# Refining a minibinder against a Listeria type 3 EsaC protein analog

The surface this binder covers on the EsaC protein analog (Listeria type 3) has two parts. One is a stretch of strands and loops, offering aliphatic side chains and exposed backbone. The other is a helical face, where aromatic rings and a leucine lie among charged and polar groups. The binder, 90 residues long, lays its first two helices across both.

Target sequence: MLTIGSVVYLKEGSKKIMILNRGPLVVVDGRTNKFDYSGCVYPVGLVASEVLYFNAENIDEVLFTGFYDEDEARFQDLYSNWAENNASRIKKGVVDRPLENNEI

Starting binder: NAAIEESAEIAKDMVRDMVNEYRERHPELGREGLERFARTAAARGASMVVIYILKGPDSPDLQLTEEEKIELALEVIREFEEVKEELLAQ

Predicted starting complex, target first:
């Protein structure tokens, strides 16, 4: 799992994306979906309606891995346990169009 | 709206599960250590929902004014503060 502040390229994308959240929740067709990550365009940062949602399989290249400490280690362990125990309750989000066309 | 309320409930349940598991794994944990973890977990959980409301690509399509989005986000934040207080009262 990538940390907050990690910077990536997405498949079919040309912009650097900085990770903001792990496990963000998104409403699709009236139903809660979970993505692995949310991110913003580096170096712009957080802009209205510009947050991207994607999964690990959508990542092409990791350019920078963010800060990792004991707080991050605890989060990753507890989050992974929660996500595994709840995988059947929560629909996995799917990227259904090129992220580059989504105002990157 | 009902779908965002569902997302908030899912994220609050995640926070409860994570804090309770952390407490079980660390019975030696002092109250201050538990409070720090619970506060961080609640804030992280709130952000999973609030960023979607305010900054997500579907934010313009929520059929809410900017003022209504801000009020909804503030209500979500208060709900997570209540979860933190609930967990610390145990």
């Amino acid at each position: 799992m990538l940390t907050i502040g990690s910077v990536v390229y997405l498949k079919e994308g040309s912009k650097k994306i900085m990770i903001l959240n792990r496990g963000p929740l998104v409403v699709v067709d009236g139903r809660t979906n979970k993505f692995d990550y949310s991110g913003c365009v580096y170096p712009v940062g957080l802009v209205a309606s510009e947050v991207l949602y994607f999964n690990a399989e959508n990542i092409d290249e990791v350019l920078f891995t963010g800060f990792y400490d004991e707080d991050e280690a605890r989060f990753q362990d507890l989050y992974s346990n929660w996500a595994e125990n709840n995988a059947s309750r929560i629909k996995k989000g799917v990227v259904d169009r090129p992220l580059e066309n989504n105002e990157i | 709206n009902a779908a965002i309320e569902e997302s908030a409930e899912i994220a609050k349940d995640m926070v409860r599960d994570m804090v309770n598991e952390y407490r079980e794994r660390h019975p030696e944990l002092g109250r201050e250590g538990l409070e720090r973890f619970a506060r961080t977990a609640a804030a992280r959980g709130a952000s999973m929902v609030v960023i979607y409301i305010l900054k997500g690509p579907d934010s313009p399509d929520l059929q809410l004014t900017e003022e209504e989005k801000i009020e909804l986000a503030l209500e979500v934040i208060r709900e997570f503060e209540e979860v933190k207080e609930e967990l610390l009262a145990q």

All structures here are models, and every effect on binding comes from calculation rather than experiment. Each step makes one or more swaps in the parent, meaning the best design up to that point.

## Step 1: G56L, S59H and P60G

Owing to G56L, S59H and P60G, the complex is predicted to weaken. All three lie in the binder loop after helix 2, and none makes a lasting contact with the target before or after. Nearby, binder Lys55 settles against target Val51, which hardly explains a loss. Moving a glycine and removing a proline may change the loop's preferred shape, but the swaps cannot be judged separately. The starting design remains the parent.

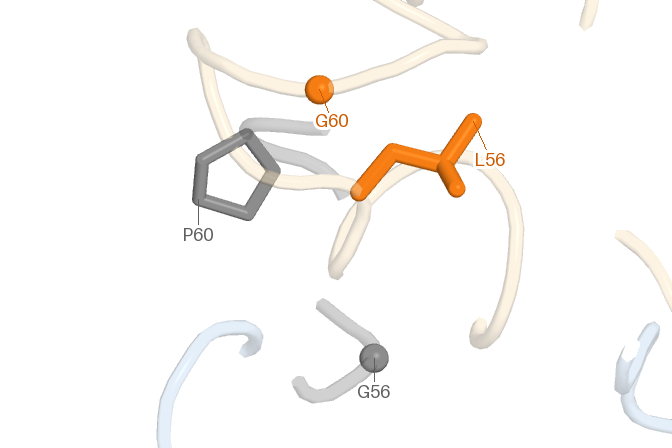
G56L and P60G, with the old binder laid onto the new pose, old side chains in gray and new in orange; target residues, blue in close-ups, are too distant to appear. Only one of the repeated predictions is pictured each time, with dashes for its possible hydrogen bonds; the text goes by what most predictions agree on, which may be fewer bonds.

## Step 2: Y52F

With Y52F, the binder's predicted affinity falls sharply. In the parent, Tyr52 of helix 2 rests against target Val26 and Val27 and hydrogen-bonds to the backbone of the latter. The variant cannot be placed reliably on the target. Only a hydroxyl has been removed, so that group seems to matter in this parent, though whether through that particular bond is uncertain. Tyrosine stays.

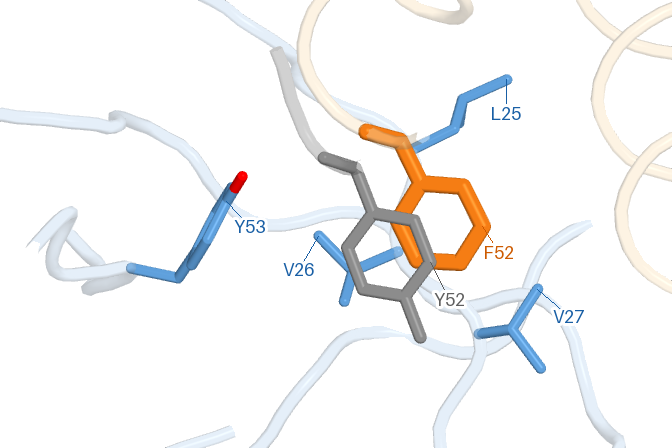
Y52F, with target Leu25, Val26, Val27 and Tyr53.

## Step 3: D13L, F37I and M48A

Carrying D13L, F37I and M48A, the modelled complex appears far less stable than the parent. Binder Asp13, in helix 1, only grazes target Arg89. In helix 2, binder Phe37 leans on target Leu78, and binder Met48 covers target Gly23 and Leu25. The variant has no dependable binding geometry. Shrinking two hydrophobic side chains could leave the interface underfilled, but no single swap can be blamed, and all are dropped.

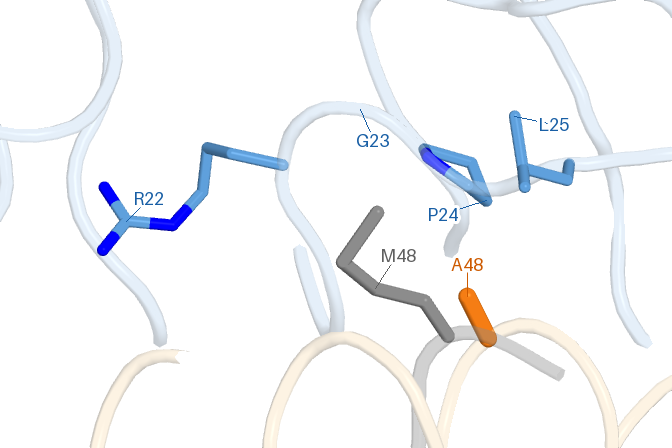
M48A, with target Arg22, Gly23, Pro24 and Leu25.

## Step 4: K55L

The computed outcome of K55L for engagement of the target is a large loss. Binder Lys55, at the end of helix 2, just brushes the target segment from Ala48 to Val51. With leucine there, the model finds no convincing arrangement of the two proteins. Such light contacts do not explain so large an effect, and the parent is unchanged.

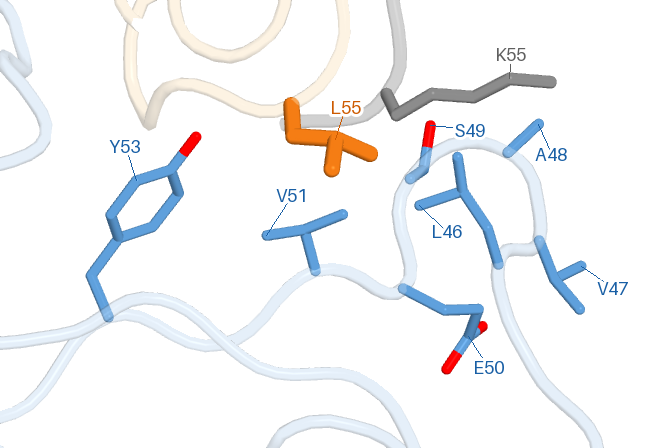
K55L laid onto the earlier design's pose, with target Leu46 through Val51 and Tyr53.

## Step 5: E21Y

The E21Y variant's predicted affinity seems much lower than the parent's. Binder Glu21, in helix 1, does two jobs on the target's helical face: it lies against Leu78 and hydrogen-bonds to Asn81. A bulky, neutral ring may be unable to do both, although the variant gives no trustworthy pose in which to check. Glutamate is retained.

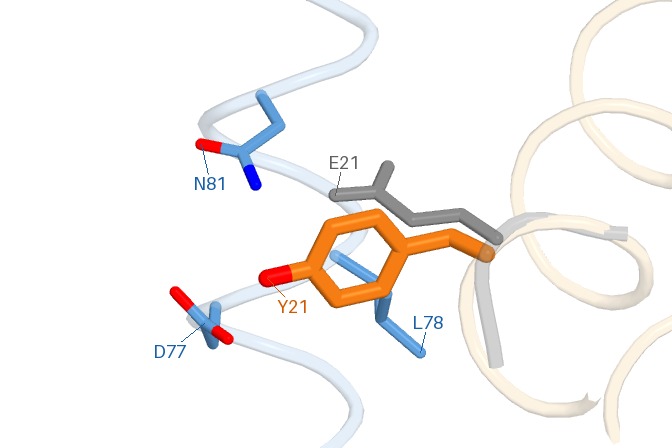
E21Y laid onto the earlier design's pose, with target Asp77, Leu78 and Asn81.

## Step 6: A3G, H26Y and K55L

If the binder acquires A3G, H26Y and K55L, the complex is expected to be far more stable. In helix 1, binder Ala3 sits against target Val27 and Gly30, which glycine only skims. In the following loop, binder His26 has no regular partner, whereas tyrosine reaches target Arg74 and Leu78. Binder Leu29 also meets that arginine as binder Tyr22 leaves it, and binder Ile10 loses target Trp82.

Binder Leu55 now rests on target Leu46 and Ala48 and forms a main-chain hydrogen bond with target Ser49. Since K55L alone does badly in step 4, the gain evidently needs at least one of its companions. The tyrosine's new packing is a plausible contributor, but it is not tested alone. All three swaps enter the parent.

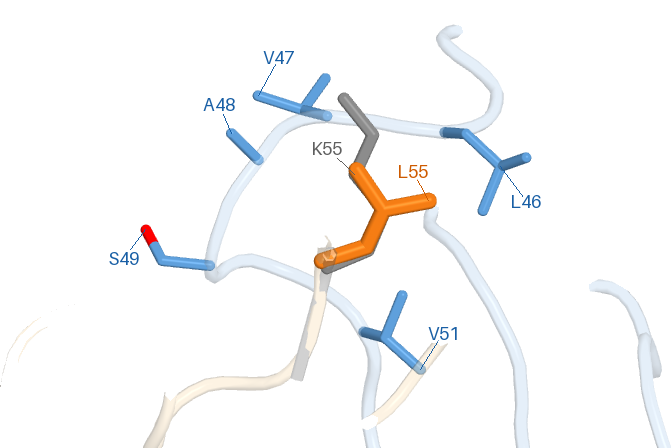
K55L, with target Leu46, Val47, Ala48, Ser49 and Val51.

## Step 7: S7L, I10V and M18Y

After S7L, I10V and M18Y, all in helix 1, the predicted complex holds about as well as before. Binder Leu7 trades serine's hydrogen bonding with target Thr32 for packing along target Leu25, Val26 and Val27. Binder Val10 keeps target Thr32 and Ile90 but falls short of Leu25. Binder Tyr18 keeps target Phe75 and Tyr79 while exchanging Leu78 for Trp82.

Elsewhere, binder Arg44 gains a hydrogen bond to target Asn21, and binder Tyr52 loses its bond to the target backbone. Gains and losses may simply cancel. The swaps are not carried forward.

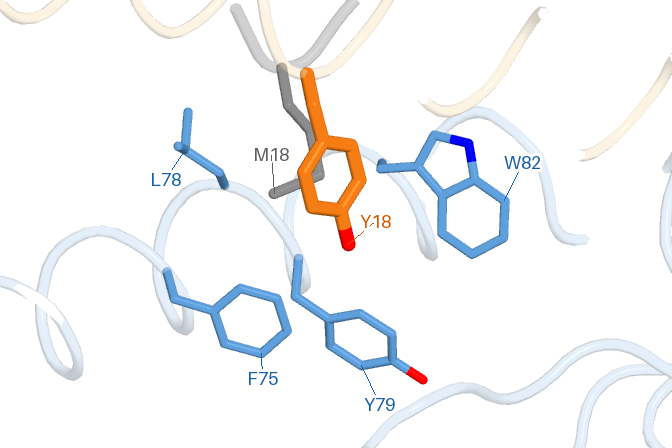
M18Y, with target Phe75, Leu78, Tyr79 and Trp82.

## Step 8: L55A

With L55A, the computed affinity rises. Binder Ala55 keeps target Ala48, gives up Leu46 and the bond to Ser49, and instead meets target Val51 and makes a backbone hydrogen bond to target Tyr53. Farther off, binder Ile10 shifts from target Leu25 to Trp82, and binder Met48 regains target Gly23. The smaller side chain probably lets the end of helix 2 seat better against the target. This variant becomes the parent.

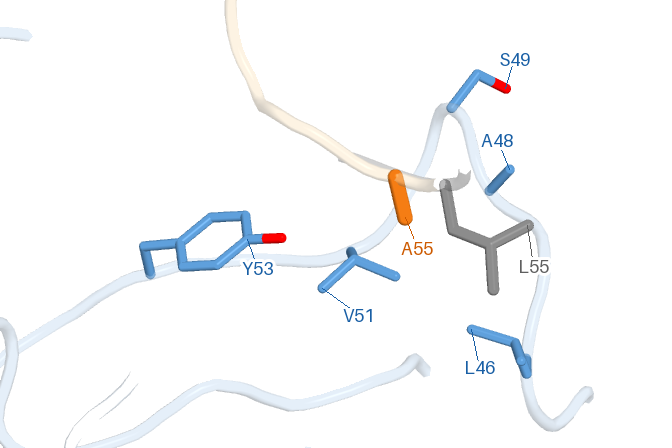
L55A, with target Leu46, Ala48, Ser49, Val51 and Tyr53.

## Step 9: M14I

Carrying M14I, the modelled complex appears less stable than the parent. Binder Met14, in helix 1, spans target Tyr79 and Trp82, while isoleucine reaches only the tryptophan. Binder Ile10 also slips from target Trp82 back to Leu25, and binder Tyr26 gains a hydrogen bond to target Asp77. Methionine's long, flexible chain likely fits the two rings better than a shorter, branched one, and it stays.

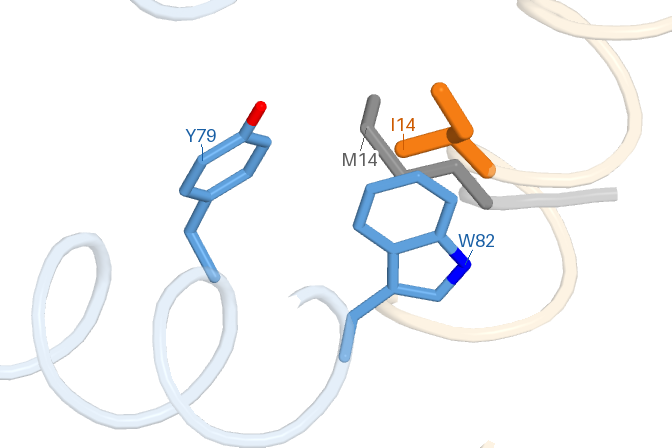
M14I, with target Tyr79 and Trp82.

## Step 10: E21Y

The predicted outcome of E21Y in the current parent is a large loss of engagement. This time there is a pose to inspect: binder Tyr21 touches target Leu78 and Asn81 but lacks glutamate's hydrogen bond to the asparagine. Along helix 1, binder Ser7 loses target Leu25 and binder Ile10 loses target Trp82, although binder Tyr26 gains contacts. The ring may both cost a polar interaction and nudge the helix. The swap is discarded.

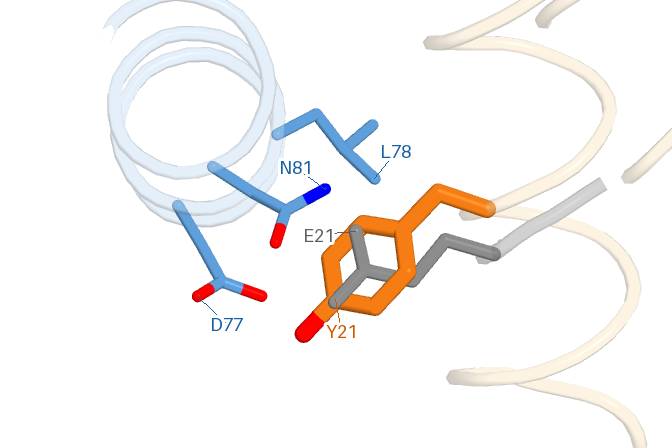
E21Y, with target Asp77, Leu78 and Asn81.

## Step 11: E21W

By the calculation, the E21W variant's affinity seems far lower than the parent's. Binder Trp21 lies on target Asn81 and Trp82, with neither the Leu78 contact nor the hydrogen bond to Asn81. Binder Ser7 again leaves target Leu25 and also loses a hydrogen bond to target Thr32. Both aromatic replacements suggest that a slim polar partner suits this spot better than extra surface does. Glutamate remains.

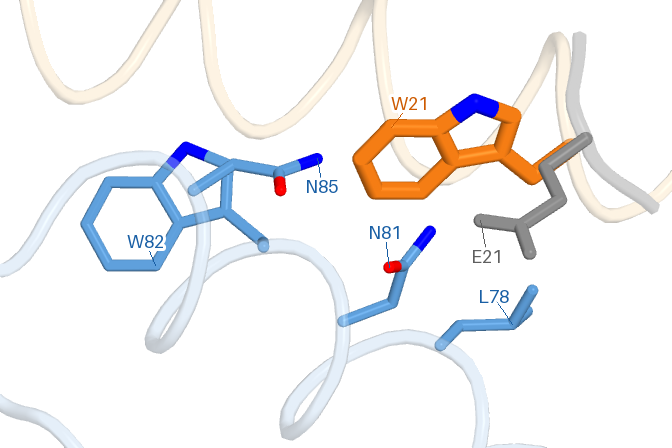
E21W, with target Leu78, Asn81, Trp82 and Asn85.

## Step 12: D61R

Assuming the binder acquires D61R, the complex is predicted to be less stable. Binder Asp61, in the loop after helix 2, sits near the like charge of target Asp29. Yet it also nestles against target Val27 and Asp29 and hydrogen-bonds to the backbone of target Asp29 and Gly30. Arginine loses all of this and ends up near another like charge, target Arg97. The aspartate's contacts apparently outweigh its repulsion, and it is kept.

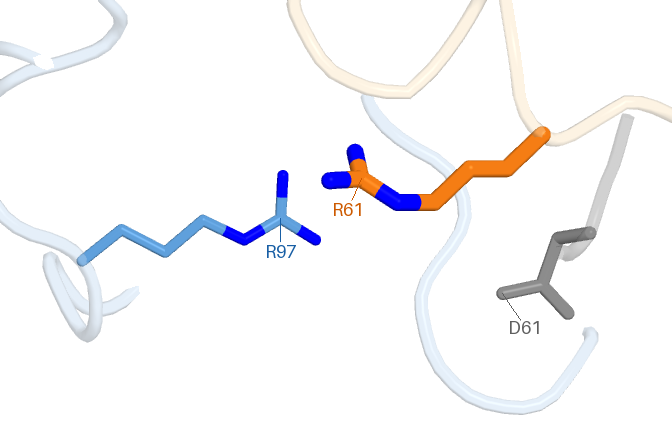
D61R, with the old binder laid onto the new pose and target Arg97 drawn.

## Step 13: R44Q

Owing to R44Q, the modelled complex strengthens. Binder Arg44, in helix 2, rests on target Phe75 and forms a salt bridge with target Glu72, but it also brings its positive charge close to target Arg22. Glutamine forgoes the salt bridge, keeps the packing and hydrogen-bonds to that same arginine. Binder Ser47 adds a backbone hydrogen bond to target Asn21. Turning a repulsive neighbour into a partner is the likely benefit, and the swap joins the parent.

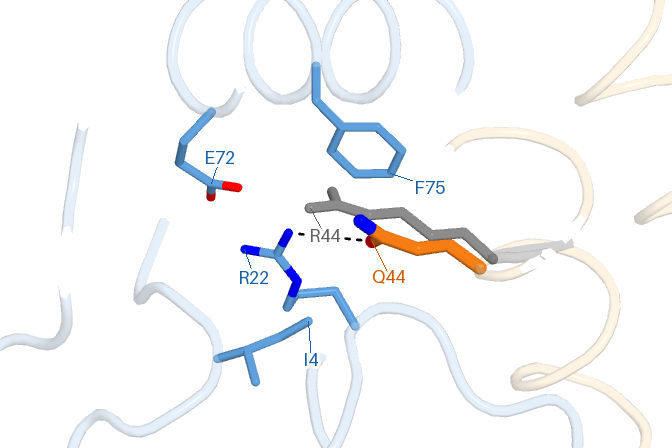
R44Q, with target Ile4, Arg22, Glu72 and Phe75.

## Step 14: R36S

With R36S, predicted affinity stays about where it was. Binder Arg36, in helix 2, forms a salt bridge with target Asp71, while serine finds no consistent partner. The bridge seems to be worth little, as is common for ion pairs that compete with water. With no clear gain, the parent keeps its arginine.

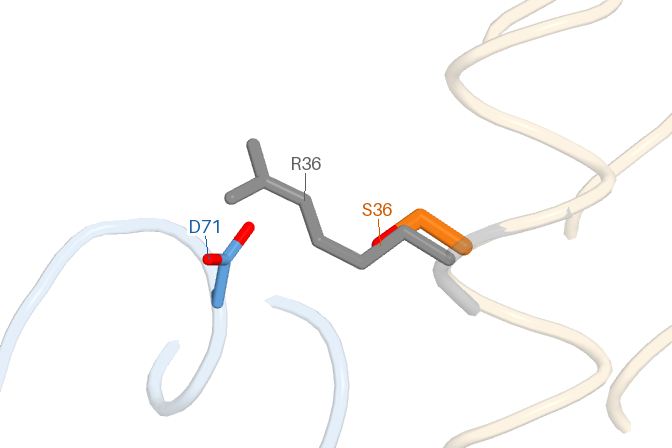
R36S, with target Asp71.

## Step 15: I51T

Carrying I51T, the complex appears less stable than the parent in the model. Binder Ile51, in helix 2, fits against target Val51 and Tyr53. Threonine preserves both the packing and the backbone hydrogen bond with that tyrosine, and it adds a hydrogen bond to target Asn21, but it loses the valine. The polar bond presumably does not repay the lost hydrophobic contact, so isoleucine stays.

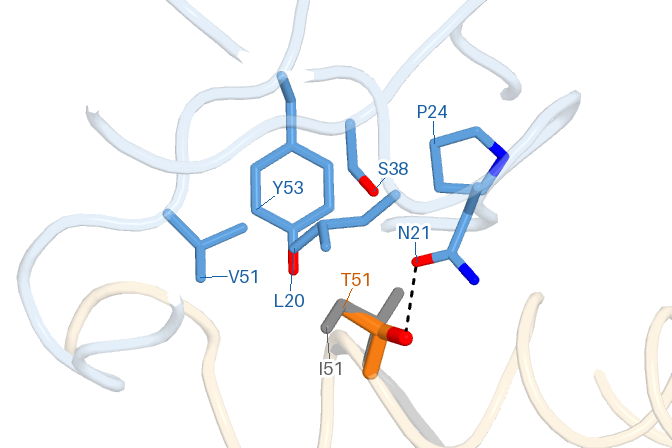
I51T, with target Leu20, Asn21, Pro24, Ser38, Val51 and Tyr53.

## Step 16: V49F

For engagement of the target, the computed result of V49F is a large loss. Whether valine or phenylalanine, this helix 2 residue is only in glancing contact with target Leu25. The changes appear on helix 1, where binder Glu6 loses its packing and hydrogen bonds with target Thr32, while new contacts include a salt bridge from binder Asp13 to target Arg89. The ring may crowd the binder's own interior and shift its helices. The swap is dropped.

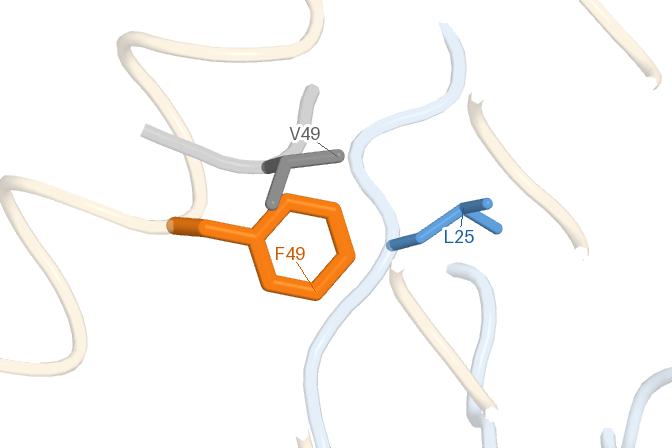
V49F, with target Leu25.

## Step 17: M18K

The M18K variant's modelled affinity looks much lower than the parent's. Binder Lys18 touches the same target residues as methionine does: Phe75, Leu78 and Tyr79. It brings a charge into that hydrophobic cluster, however, and the cost of shedding water is a likely penalty. Binder Glu6 also lets go of target Thr32, which may contribute. Methionine is retained.

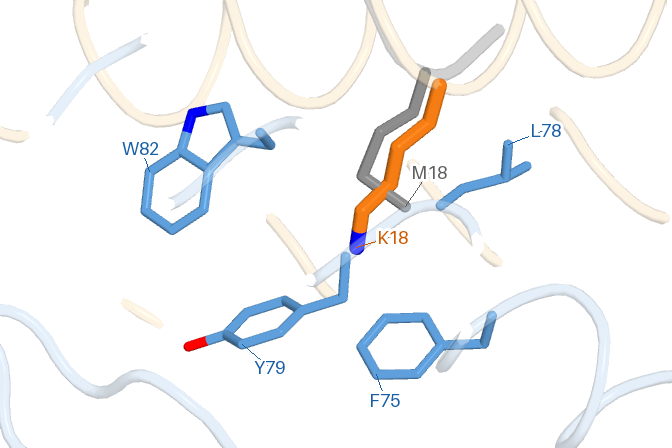
M18K, with target Phe75, Leu78, Tyr79 and Trp82.

## Step 18: I10N

Should the binder acquire I10N, the complex is expected to be far less stable. Binder Ile10, in helix 1, bridges both parts of the site by touching target Leu25, Thr32, Trp82 and Ile90. Asparagine replaces that packing with hydrogen bonds to target Thr32 and Arg89. On helix 2, binder Ile51 and Ala55 lose their backbone bonds to target Tyr53, suggesting that this hydrophobic anchor helps seat the whole binder. The parent stands.

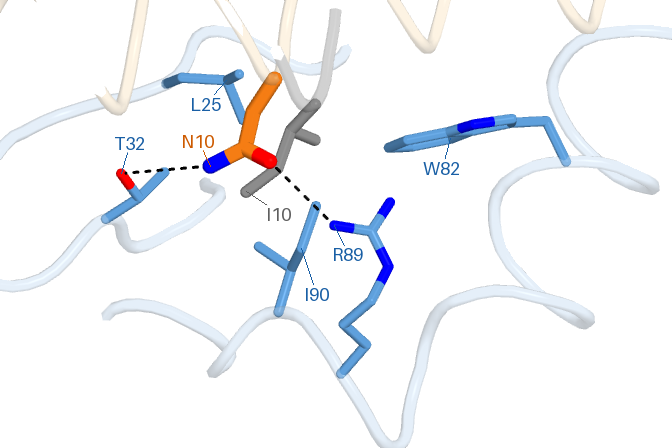
I10N, with target Leu25, Thr32, Trp82, Arg89 and Ile90.

## The final design

The best design is the one from step 13. It differs from the start by A3G, H26Y, R44Q and K55A, and it is predicted to bind far better.

Final binder: NAGIEESAEIAKDMVRDMVNEYRERYPELGREGLERFARTAAAQGASMVVIYILAGPDSPDLQLTEEEKIELALEVIREFEEVKEELLAQ

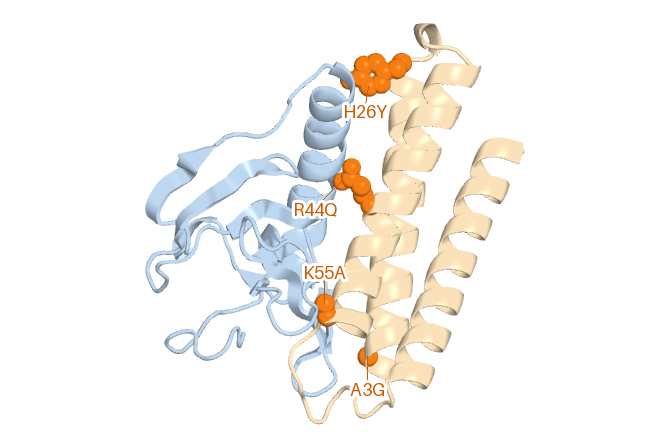
The whole final complex, with the target in pale blue, the binder in pale orange and side chains that differ from the start as orange spheres.

## What this target wants from a binder

Along binder helix 1, the predictions favor hydrophobic side chains facing the target's aromatic patch: Ile10, a flexible Met14 and an uncharged Met18. Valine at 10 and tyrosine at 18 are tolerated together with S7L, whereas asparagine at 10 and lysine at 18 are costly. Binder Glu21, which hydrogen-bonds to target Asn81, is strongly preferred to either aromatic tried. Binder Tyr26 extends the interface to target Arg74, though its support comes only from a combined swap.

Along helix 2 and the next loop, they favor a neutral, polar residue at binder position 44 beside target Arg22. They also favor the binder's hydrophobic Ile51, Tyr52 over phenylalanine, a small Ala55 over leucine, and Asp61 bonding to the target backbone. Binder Phe37 and Met48 look worth keeping, although neither is tested alone, while the salt bridge from binder Arg36 appears dispensable.

The predictions argue against a bulky ring at binder position 49, a positive charge in the hydrophobic patch or beside target Arg22, and trading hydrophobic packing for hydrogen bonds at binder positions 10 and 51. They also favor judging each swap in its own parent, since K55L is a large predicted loss alone and part of a large predicted gain in company.